The target is a cupin from Frankiaceae, or possibly one domain of it. The binding site lies on its beta strands and neighboring loops, and the binder is a 72-residue miniprotein with two helices. All structures and binding effects described here are computed, not measured.

Target sequence: MRPFHTTSGTAGGGPRTAPAGRPAPVPLATAATTGGSYGLLRVRLLPADEAPYLIHHGEDRSFVVLDGRMRVEAASRHFTAATGDLVFVPRDRPHRCLALDGPADVLMLFTPGGAEGLYLALWPPGHDADLIAPLSAEYNVDVLVQSGEAPDEPGSG

Starting binder: DEDDDEDDKAKSKLEAFIELIKIIISILSDVYKKYKDAGNEEKAKAFKNYIEALEELLEELEKRLKEREEAQ

The two are predicted to dock like this:
């Protein structure tokens, strides 16, 4: 199933713990609390965040943009998800998500649950991807290291 | 008993999914109210549409859970 988006969204809620003034993700549900069925985080993304390409092998990811704008790059396609949009990224698809122009407040859903633990363990963003790749692999998530810009698909409009 | 495990697992996943939908509706309702109070009718309407769709889904899921419980 391909990534897609639909419309609606905005922000509320506070961080739980925030190093250096950065709000931590809010774990609304985890594999531990759902019997493995899903994980759900509320996350504030910043434009300055490093956003390496990720491949989640064990779960699909869905995003709802509650406030702001998020650029989604998924292999050979890209689009902007605006406030209120829903984005679906099937497992095994390289992707990255970047806040545009300002903070983006998003819900992140993991189906099934588990990989939300990686996000909680590695917050805040900005770690060297080469240093975090082994931990990501323990969560069945690959981090793609790039020497520059990821190639875009020609002619995608 | 593996058959009993599969039934319990399926019921537990349905209950977890129902709870997920309730959590999302709660968050979207807060967001809807924020945009409505700010006079942003376009964004408020978009969230209201999501909430209505999720409420319909929730009704269907709760019906399925009740049917599952009655079949046991």
């Amino acid at each position: 199933m391909r990534p897609f988006h639909t419309t609606s969204g905005t922000a509320g809620g506070g961080p739980r713990t925030a190093p250096a003034g950065r709000p931590a993700p809010v774990p609304l549900a985890t594999a531990a609390t759902t019997g493995g069925s899903y994980g759900l985080l509320r996350v504030r993304l910043l434009p300055a965040d490093e956003a390496p390409y990720l491949i989640h092998h064990g779960e699909d990811r869905s995003f709802v943009v509650l406030d702001g704008r998020m650029r989604v790059e998924a292999a050979s396609r890209h689009f902007t998800a605006a406030t209120g949009d829903l984005v679906f990224v099937p497992r095994d698809r390289p992707h990255r998500c970047l806040a545009l122009d300002g903070p983006a407040d998003v819900l992140m859903l993991f189906t099934p649950g588990g990989a939300e633990g990686l996000y909680l363990a590695l917050w805040p963003p900005g770690h060297d991807a080469d240093l975090i790749a082994p931990l990501s692999a323990e969560y069945n998530v690959d981090v793609l290291v790039q020497s520059g810009e990821a190639p875009d698909e020609p002619g995608s409009g | 008993d593996e058959d009993d495990d599969e039934d319990d697992k399926a019921k537990s996943k349905l209950e977890a999914f129902i709870e997920l939908i309730k959590i999302i509706i709660s968050i979207l309702s807060d967001v809807y109210k924020k945009y409505k109070d700010a006079g942003n009718e376009e964004k408020a309407k978009a969230f209201k549409n999501y909430i209505e769709a999720l409420e319909e889904l929730l009704e269907e899921l709760e019906k399925r859970l009740k049917e599952r419980e009655e079949a046991q």

Each variant is made from, and compared with, the reference: the best design so far. Substitutions are always in the binder.

## Variant 1

Is alanine 16 to glycine with glutamate 19 to serine an improvement or a regression?

Prediction: A regression. In the starting design's first helix, Ala16's backbone hydrogen-bonds to target Tyr38, which Glu19 grazes. The variant has no reliable placement, so the contacts cannot show why.

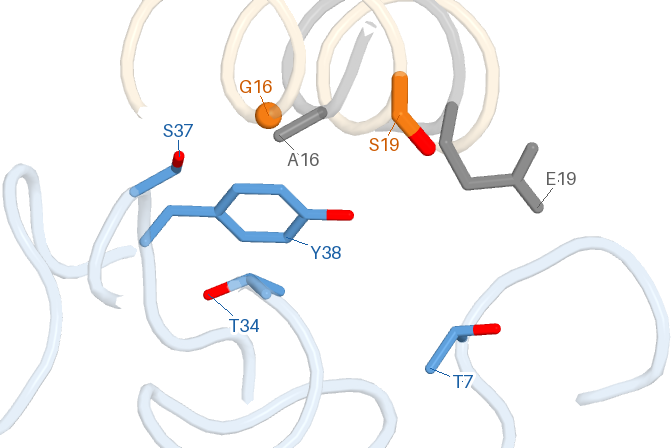
Alanine 16 to glycine and glutamate 19 to serine near target Thr34, Ser37 and Tyr38, with old side chains gray, new ones orange and target residues blue. These views use one predicted model apiece and draw its polar contacts as dashes; the description keeps to bonds found in a majority of the models.

## Variant 2

Does isoleucine 24 to leucine with leucine 54 to phenylalanine improve or worsen binding?

Prediction: It improves it, and both substitutions enter the reference. Ile24 has no lasting target contact, whereas Leu24 brushes target Leu40 and Leu107, a suitably nonpolar patch. Position 54, in the second helix, makes no consistent contact either way, so the gain is only thinly explained.

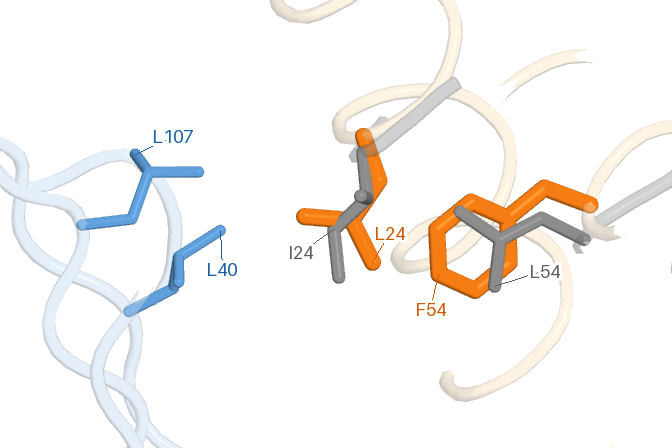
Isoleucine 24 to leucine and leucine 54 to phenylalanine, with target Leu40 and Leu107.

## Variant 3

How does glutamate 19 to serine with phenylalanine 47 to leucine fare?

Prediction: It fares far worse, with no dependable binding position. In the reference, Glu19 skims target Tyr38, and Phe47 in the second helix rests against target Leu66, Thr83 and Gly84. Losing that broad ring may matter in this background, but neither substitution is isolated.

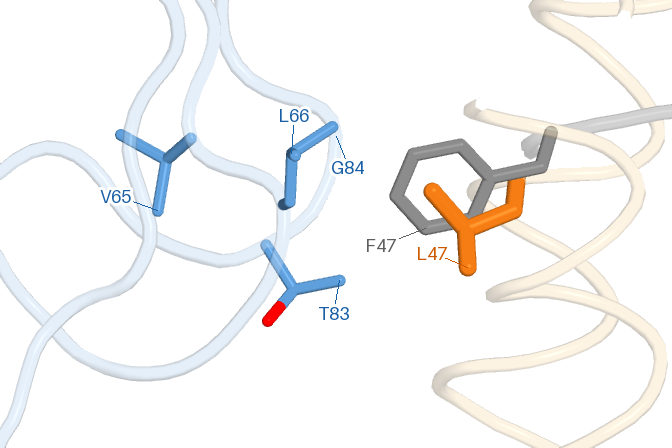
Phenylalanine 47 to leucine beside target Leu66, Thr83 and Gly84.

## Variant 4

Does alanine 16 to glycine with glutamate 19 to serine, made on the updated reference, bind more tightly?

Prediction: No, far less tightly. Here Ala16 leans on target Thr34 besides hydrogen-bonding to target Tyr38, which Glu19 still grazes. The variant again cannot be placed reliably, so Leu24 and Phe54 do not rescue the pair.

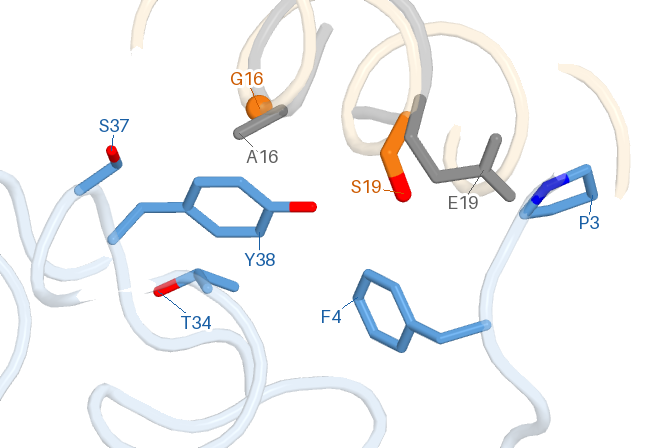
Alanine 16 to glycine and glutamate 19 to serine near target Thr34, Ser37 and Tyr38.

## Variant 5

Is isoleucine 23 to tryptophan with tyrosine 35 to tryptophan an improvement or a regression?

Prediction: A large regression, leaving the placement uncertain. In the reference's first helix, Ile23 meets target Leu28, while Tyr35 hydrogen-bonds to target Asp67 and lies against target Thr83. Tryptophan's double ring may be too bulky at either position.

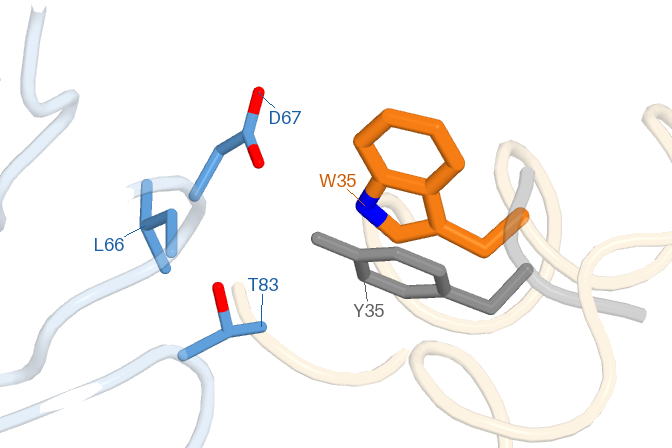
Tyrosine 35 to tryptophan beside target Leu66, Asp67 and Thr83.

## Variant 6

Do alanine 16 to proline, glutamate 19 to aspartate, leucine 20 to threonine and tyrosine 50 to arginine together improve or worsen binding?

Prediction: They worsen it greatly, and no credible complex emerges. The first three positions all meet target Tyr38 in the reference, with Leu20 also covering target Leu109; Tyr50 hydrogen-bonds to the backbone of target Gly84. Proline may disrupt the helix, and threonine offers less nonpolar surface than leucine, but the blame cannot be divided.

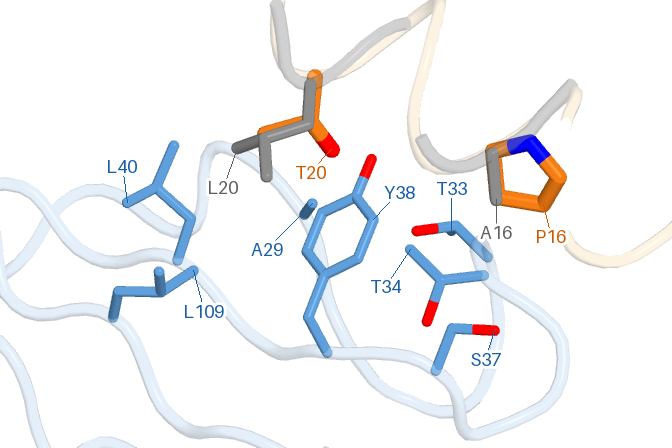
Leucine 20 to threonine and alanine 16 to proline, overlaid on the reference pose near target Thr34, Tyr38 and Leu109.

## Variant 7

How does the combination of lysine 13 to leucine, leucine 24 to serine, tyrosine 35 to phenylalanine and lysine 43 to aspartate fare?

Prediction: It fares far worse, with no trustworthy placement. In the reference, Lys13 brushes target Ser37, Leu24 skims two target leucines, Tyr35 bonds to target Asp67, and Lys43 in the second helix rests on target Thr83. Asp43 could repel the nearby Asp67, and polar Ser24 seems ill suited to leucine neighbors.

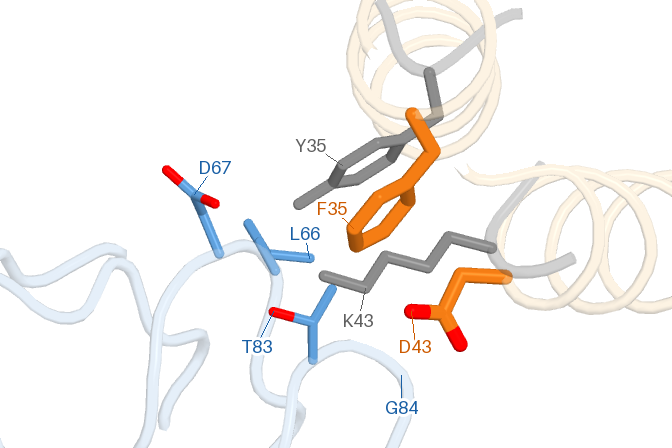
Tyrosine 35 to phenylalanine and lysine 43 to aspartate, overlaid on the reference pose near target Asp67 and Thr83.

## Variant 8

Does lysine 13 to methionine with tyrosine 50 to proline bind more tightly?

Prediction: No, less tightly. Met13 loses the light touch on target Ser37, and Pro50 stays against target Gly84 without tyrosine's hydrogen bond. The binder shifts, perhaps because proline distorts the second helix. Lys43 gains a salt bridge to target Asp67, but Ala16, Ile23 and Ile27 lose contacts with target Tyr38, Leu28 and Leu66, respectively.

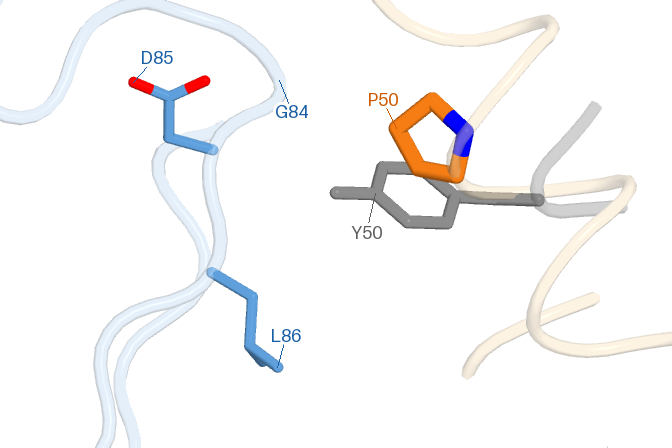
Tyrosine 50 to proline beside target Gly84, Asp85 and Leu86.

## Variant 9

Is the combination of glutamate 19 to serine, tyrosine 35 to phenylalanine and glutamate 55 to lysine an improvement or a regression?

Prediction: An improvement, and all three enter the reference. Ser19 hydrogen-bonds to target Tyr38, which glutamate only grazed, while Ala16's backbone bond to it disappears. Phe35 gives up the hydrogen bond to target Asp67 but lies against it and target Thr83. Ile23 gains contact with target Leu40; position 55 stays off the interface. Ser19 and Phe35 both appear in earlier losing variants, so their company seems to matter.

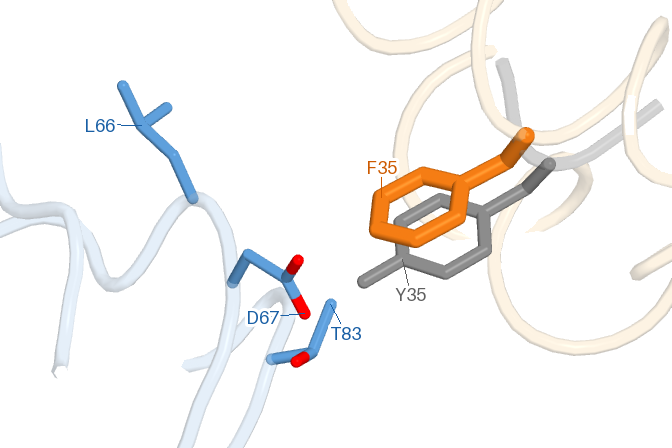
Tyrosine 35 to phenylalanine beside target Leu66, Asp67 and Thr83.

## Variant 10

Do alanine 16 to valine, valine 31 to asparagine, phenylalanine 35 to tryptophan and phenylalanine 47 to tyrosine together improve or worsen binding?

Prediction: They worsen it greatly, and the complex is unresolved. In the reference, Ala16 skims the target's Tyr38 loop, Val31 and Phe47 meet target Leu66, and Phe35 covers target Asp67 and Thr83. Asparagine and tyrosine may bring unwanted polar groups near Leu66, and Trp35 again accompanies a loss.

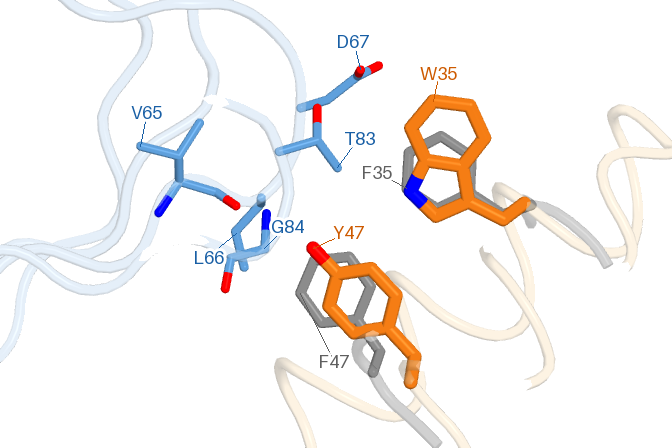
Phenylalanine 47 to tyrosine and phenylalanine 35 to tryptophan, overlaid on the reference pose near target Leu66, Asp67 and Thr83.

## Variant 11

How does the combination of alanine 16 to isoleucine, leucine 24 to phenylalanine and lysine 43 to serine fare?

Prediction: It fares far worse, without a convincing placement. The reference's Lys43 now forms a salt bridge with target Asp67, which uncharged serine cannot replace. Ala16 and Leu24 lightly touch the target's Tyr38 loop and Leu107, respectively, and larger side chains may crowd them.

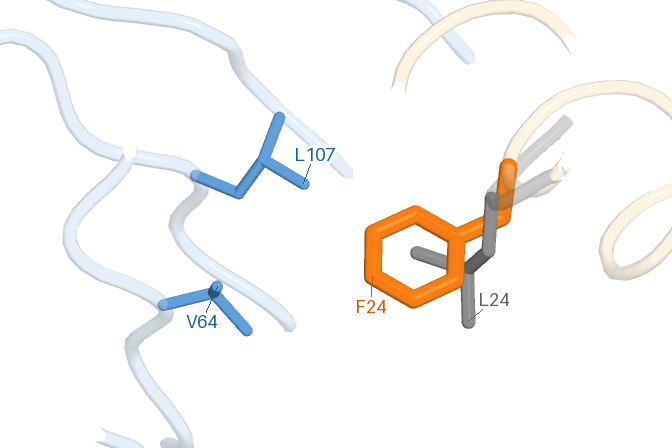
Leucine 24 to phenylalanine, overlaid on the reference pose near target Val64 and Leu107.

## Variant 12

Does the variant with isoleucine 23 to leucine, asparagine 40 to lysine, phenylalanine 47 to leucine and tyrosine 50 to leucine bind more tightly?

Prediction: Yes, more tightly, and all four enter the reference. Leu23 keeps target Leu40 but leaves target Leu28. Leu47 retains only target Thr83, and Leu50 rests on target Gly84 without a hydrogen bond. Binder position 40, in the connecting loop, stays clear of the target.

Elsewhere, Leu24, Ala46 and Phe54 settle against target Leu40, Thr83 and Leu86, respectively, while Leu20 loses its backbone bond to target Tyr38 and Phe35 leaves target Thr83. Replacing two rings with leucines may let the helices seat differently, though Leu47 without these partners accompanies a loss in variant 3.

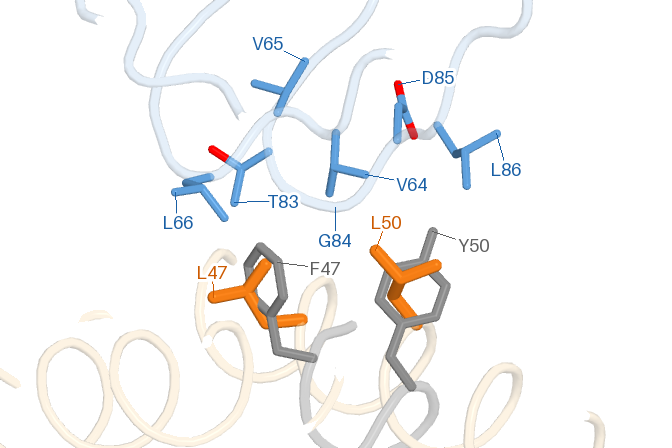
Phenylalanine 47 to leucine and tyrosine 50 to leucine near target Leu66, Thr83, Gly84 and Leu86.

## Variant 13

Is leucine 28 to tyrosine with phenylalanine 35 to lysine an improvement or a regression?

Prediction: A large regression, with no reliable placement. In the reference, binder Leu28 brushes target Val64 and Leu66, and Phe35 lies against target Asp67. Tyrosine may be too large there, and any attraction between Lys35 and Asp67 does not save the pair.

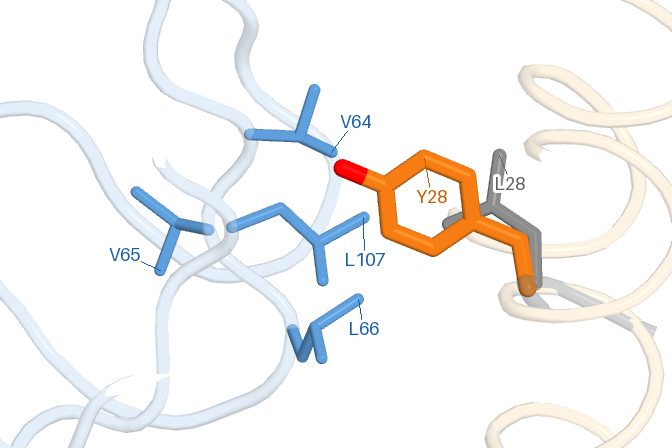
Leucine 28 to tyrosine, overlaid on the reference pose near target Val64, Leu66 and Leu107.

## Variant 14

Does alanine 16 to glycine with leucine 28 to valine improve or worsen binding?

Prediction: It improves it, and both enter the reference. Gly16 grazes target Ser37 and Tyr38 as alanine does, and Val28 keeps a light touch on target Leu66 but leaves target Val64. No new contact explains the gain. Gly16 accompanies losses in variants 1 and 4, so its effect may depend on the surrounding sequence.

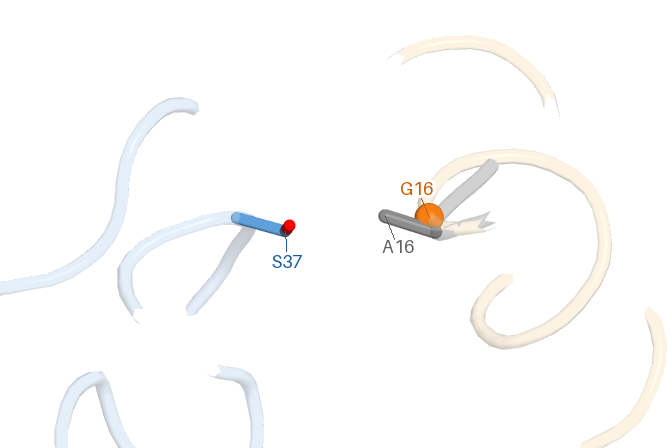
Alanine 16 to glycine beside target Ser37.

## Variant 15

How does the combination of serine 19 to threonine, leucine 20 to methionine, valine 31 to methionine and alanine 46 to glutamate fare?

Prediction: It fares far worse. Thr19 only grazes target Tyr38, losing serine's hydrogen bond and close fit, which plausibly contributes. The other contacts persist: Met20 with target Tyr38 and Leu109, Met31 with target Leu66, and Glu46 lightly with target Thr83 and Gly84. Keeping the same neighbors need not mean fitting them as well.

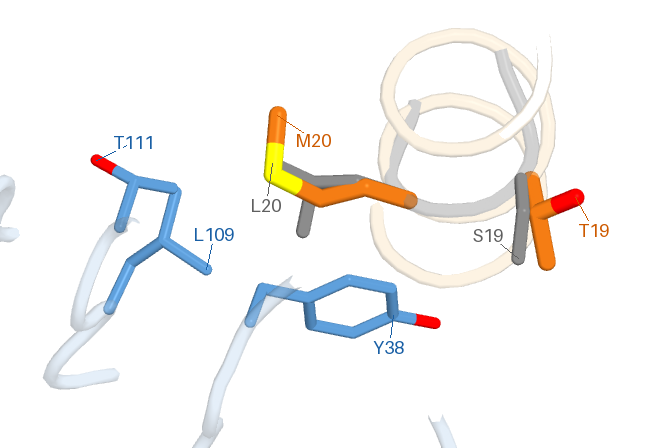
Leucine 20 to methionine and serine 19 to threonine near target Tyr38 and Leu109, with the reference overlaid on the variant's pose.

## Variant 16

Does the variant with phenylalanine 17 to glutamine, aspartate 30 to glutamate and glutamate 69 to lysine bind more tightly?

Prediction: No, about as tightly, so the reference stands. None of these positions holds a lasting target contact before or after, which fits the neutral result.

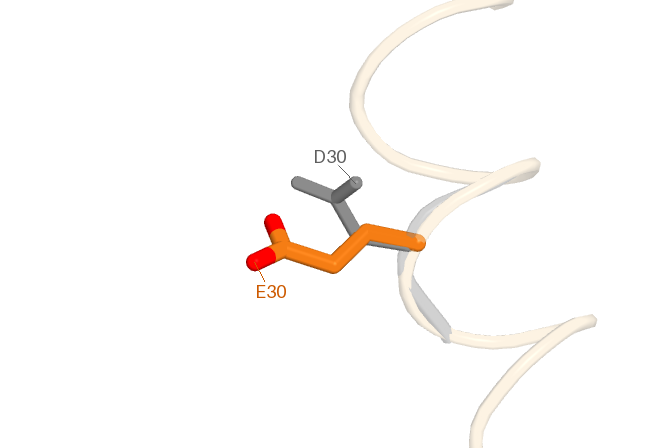
Aspartate 30 to glutamate, with no target residue near enough to draw.

## What the target wants

The best design is variant 14, predicted to bind far better than the starting binder, with a confidently modelled interface.

Final sequence: DEDDDEDDKAKSKLEGFISLIKLLISIVSDVYKKFKDAGKEEKAKALKNLIEAFKELLEELEKRLKEREEAQ

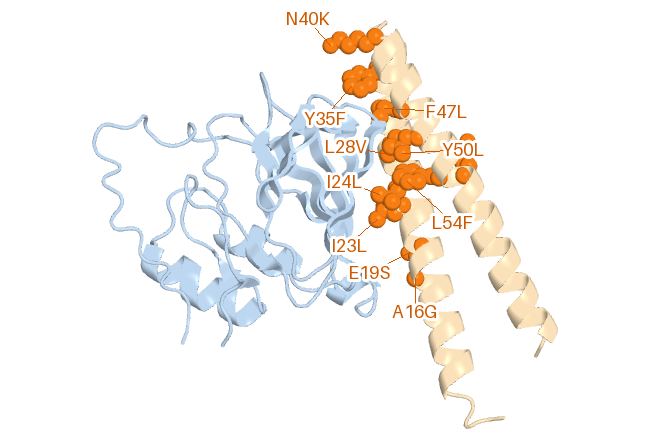
The final complex, with the target pale blue, the binder pale orange and side chains that differ from the start as orange spheres.

The predictions favor a mostly nonpolar face with two polar links. On the first helix, small Ser19 hydrogen-bonds to target Tyr38, and Leu20 covers target Tyr38 and Leu109. Medium-sized aliphatic side chains follow: Leu23 and Leu24 meet target Leu40, Ile27 meets target Leu28 and Leu107, and Val31 meets target Leu66. Phe35 sets a single ring against target Asp67.

On the second helix, positively charged Lys43 pairs with target Asp67 and rests on target Thr83. Nonpolar Leu47, Leu50 and Phe54 follow target Thr83, Gly84 and Leu86, respectively.

The predictions disfavor variants with extra bulk at binder positions 16, 23, 24 or 28, tryptophan or lysine at 35, polar residues at 20, 24 or 31, loss of the positive charge at 43, or proline within a helix. Every substitution is tested in company, so these are tendencies, and Gly16, Ser19, Phe35 and Leu47 each appear in both winning and losing combinations.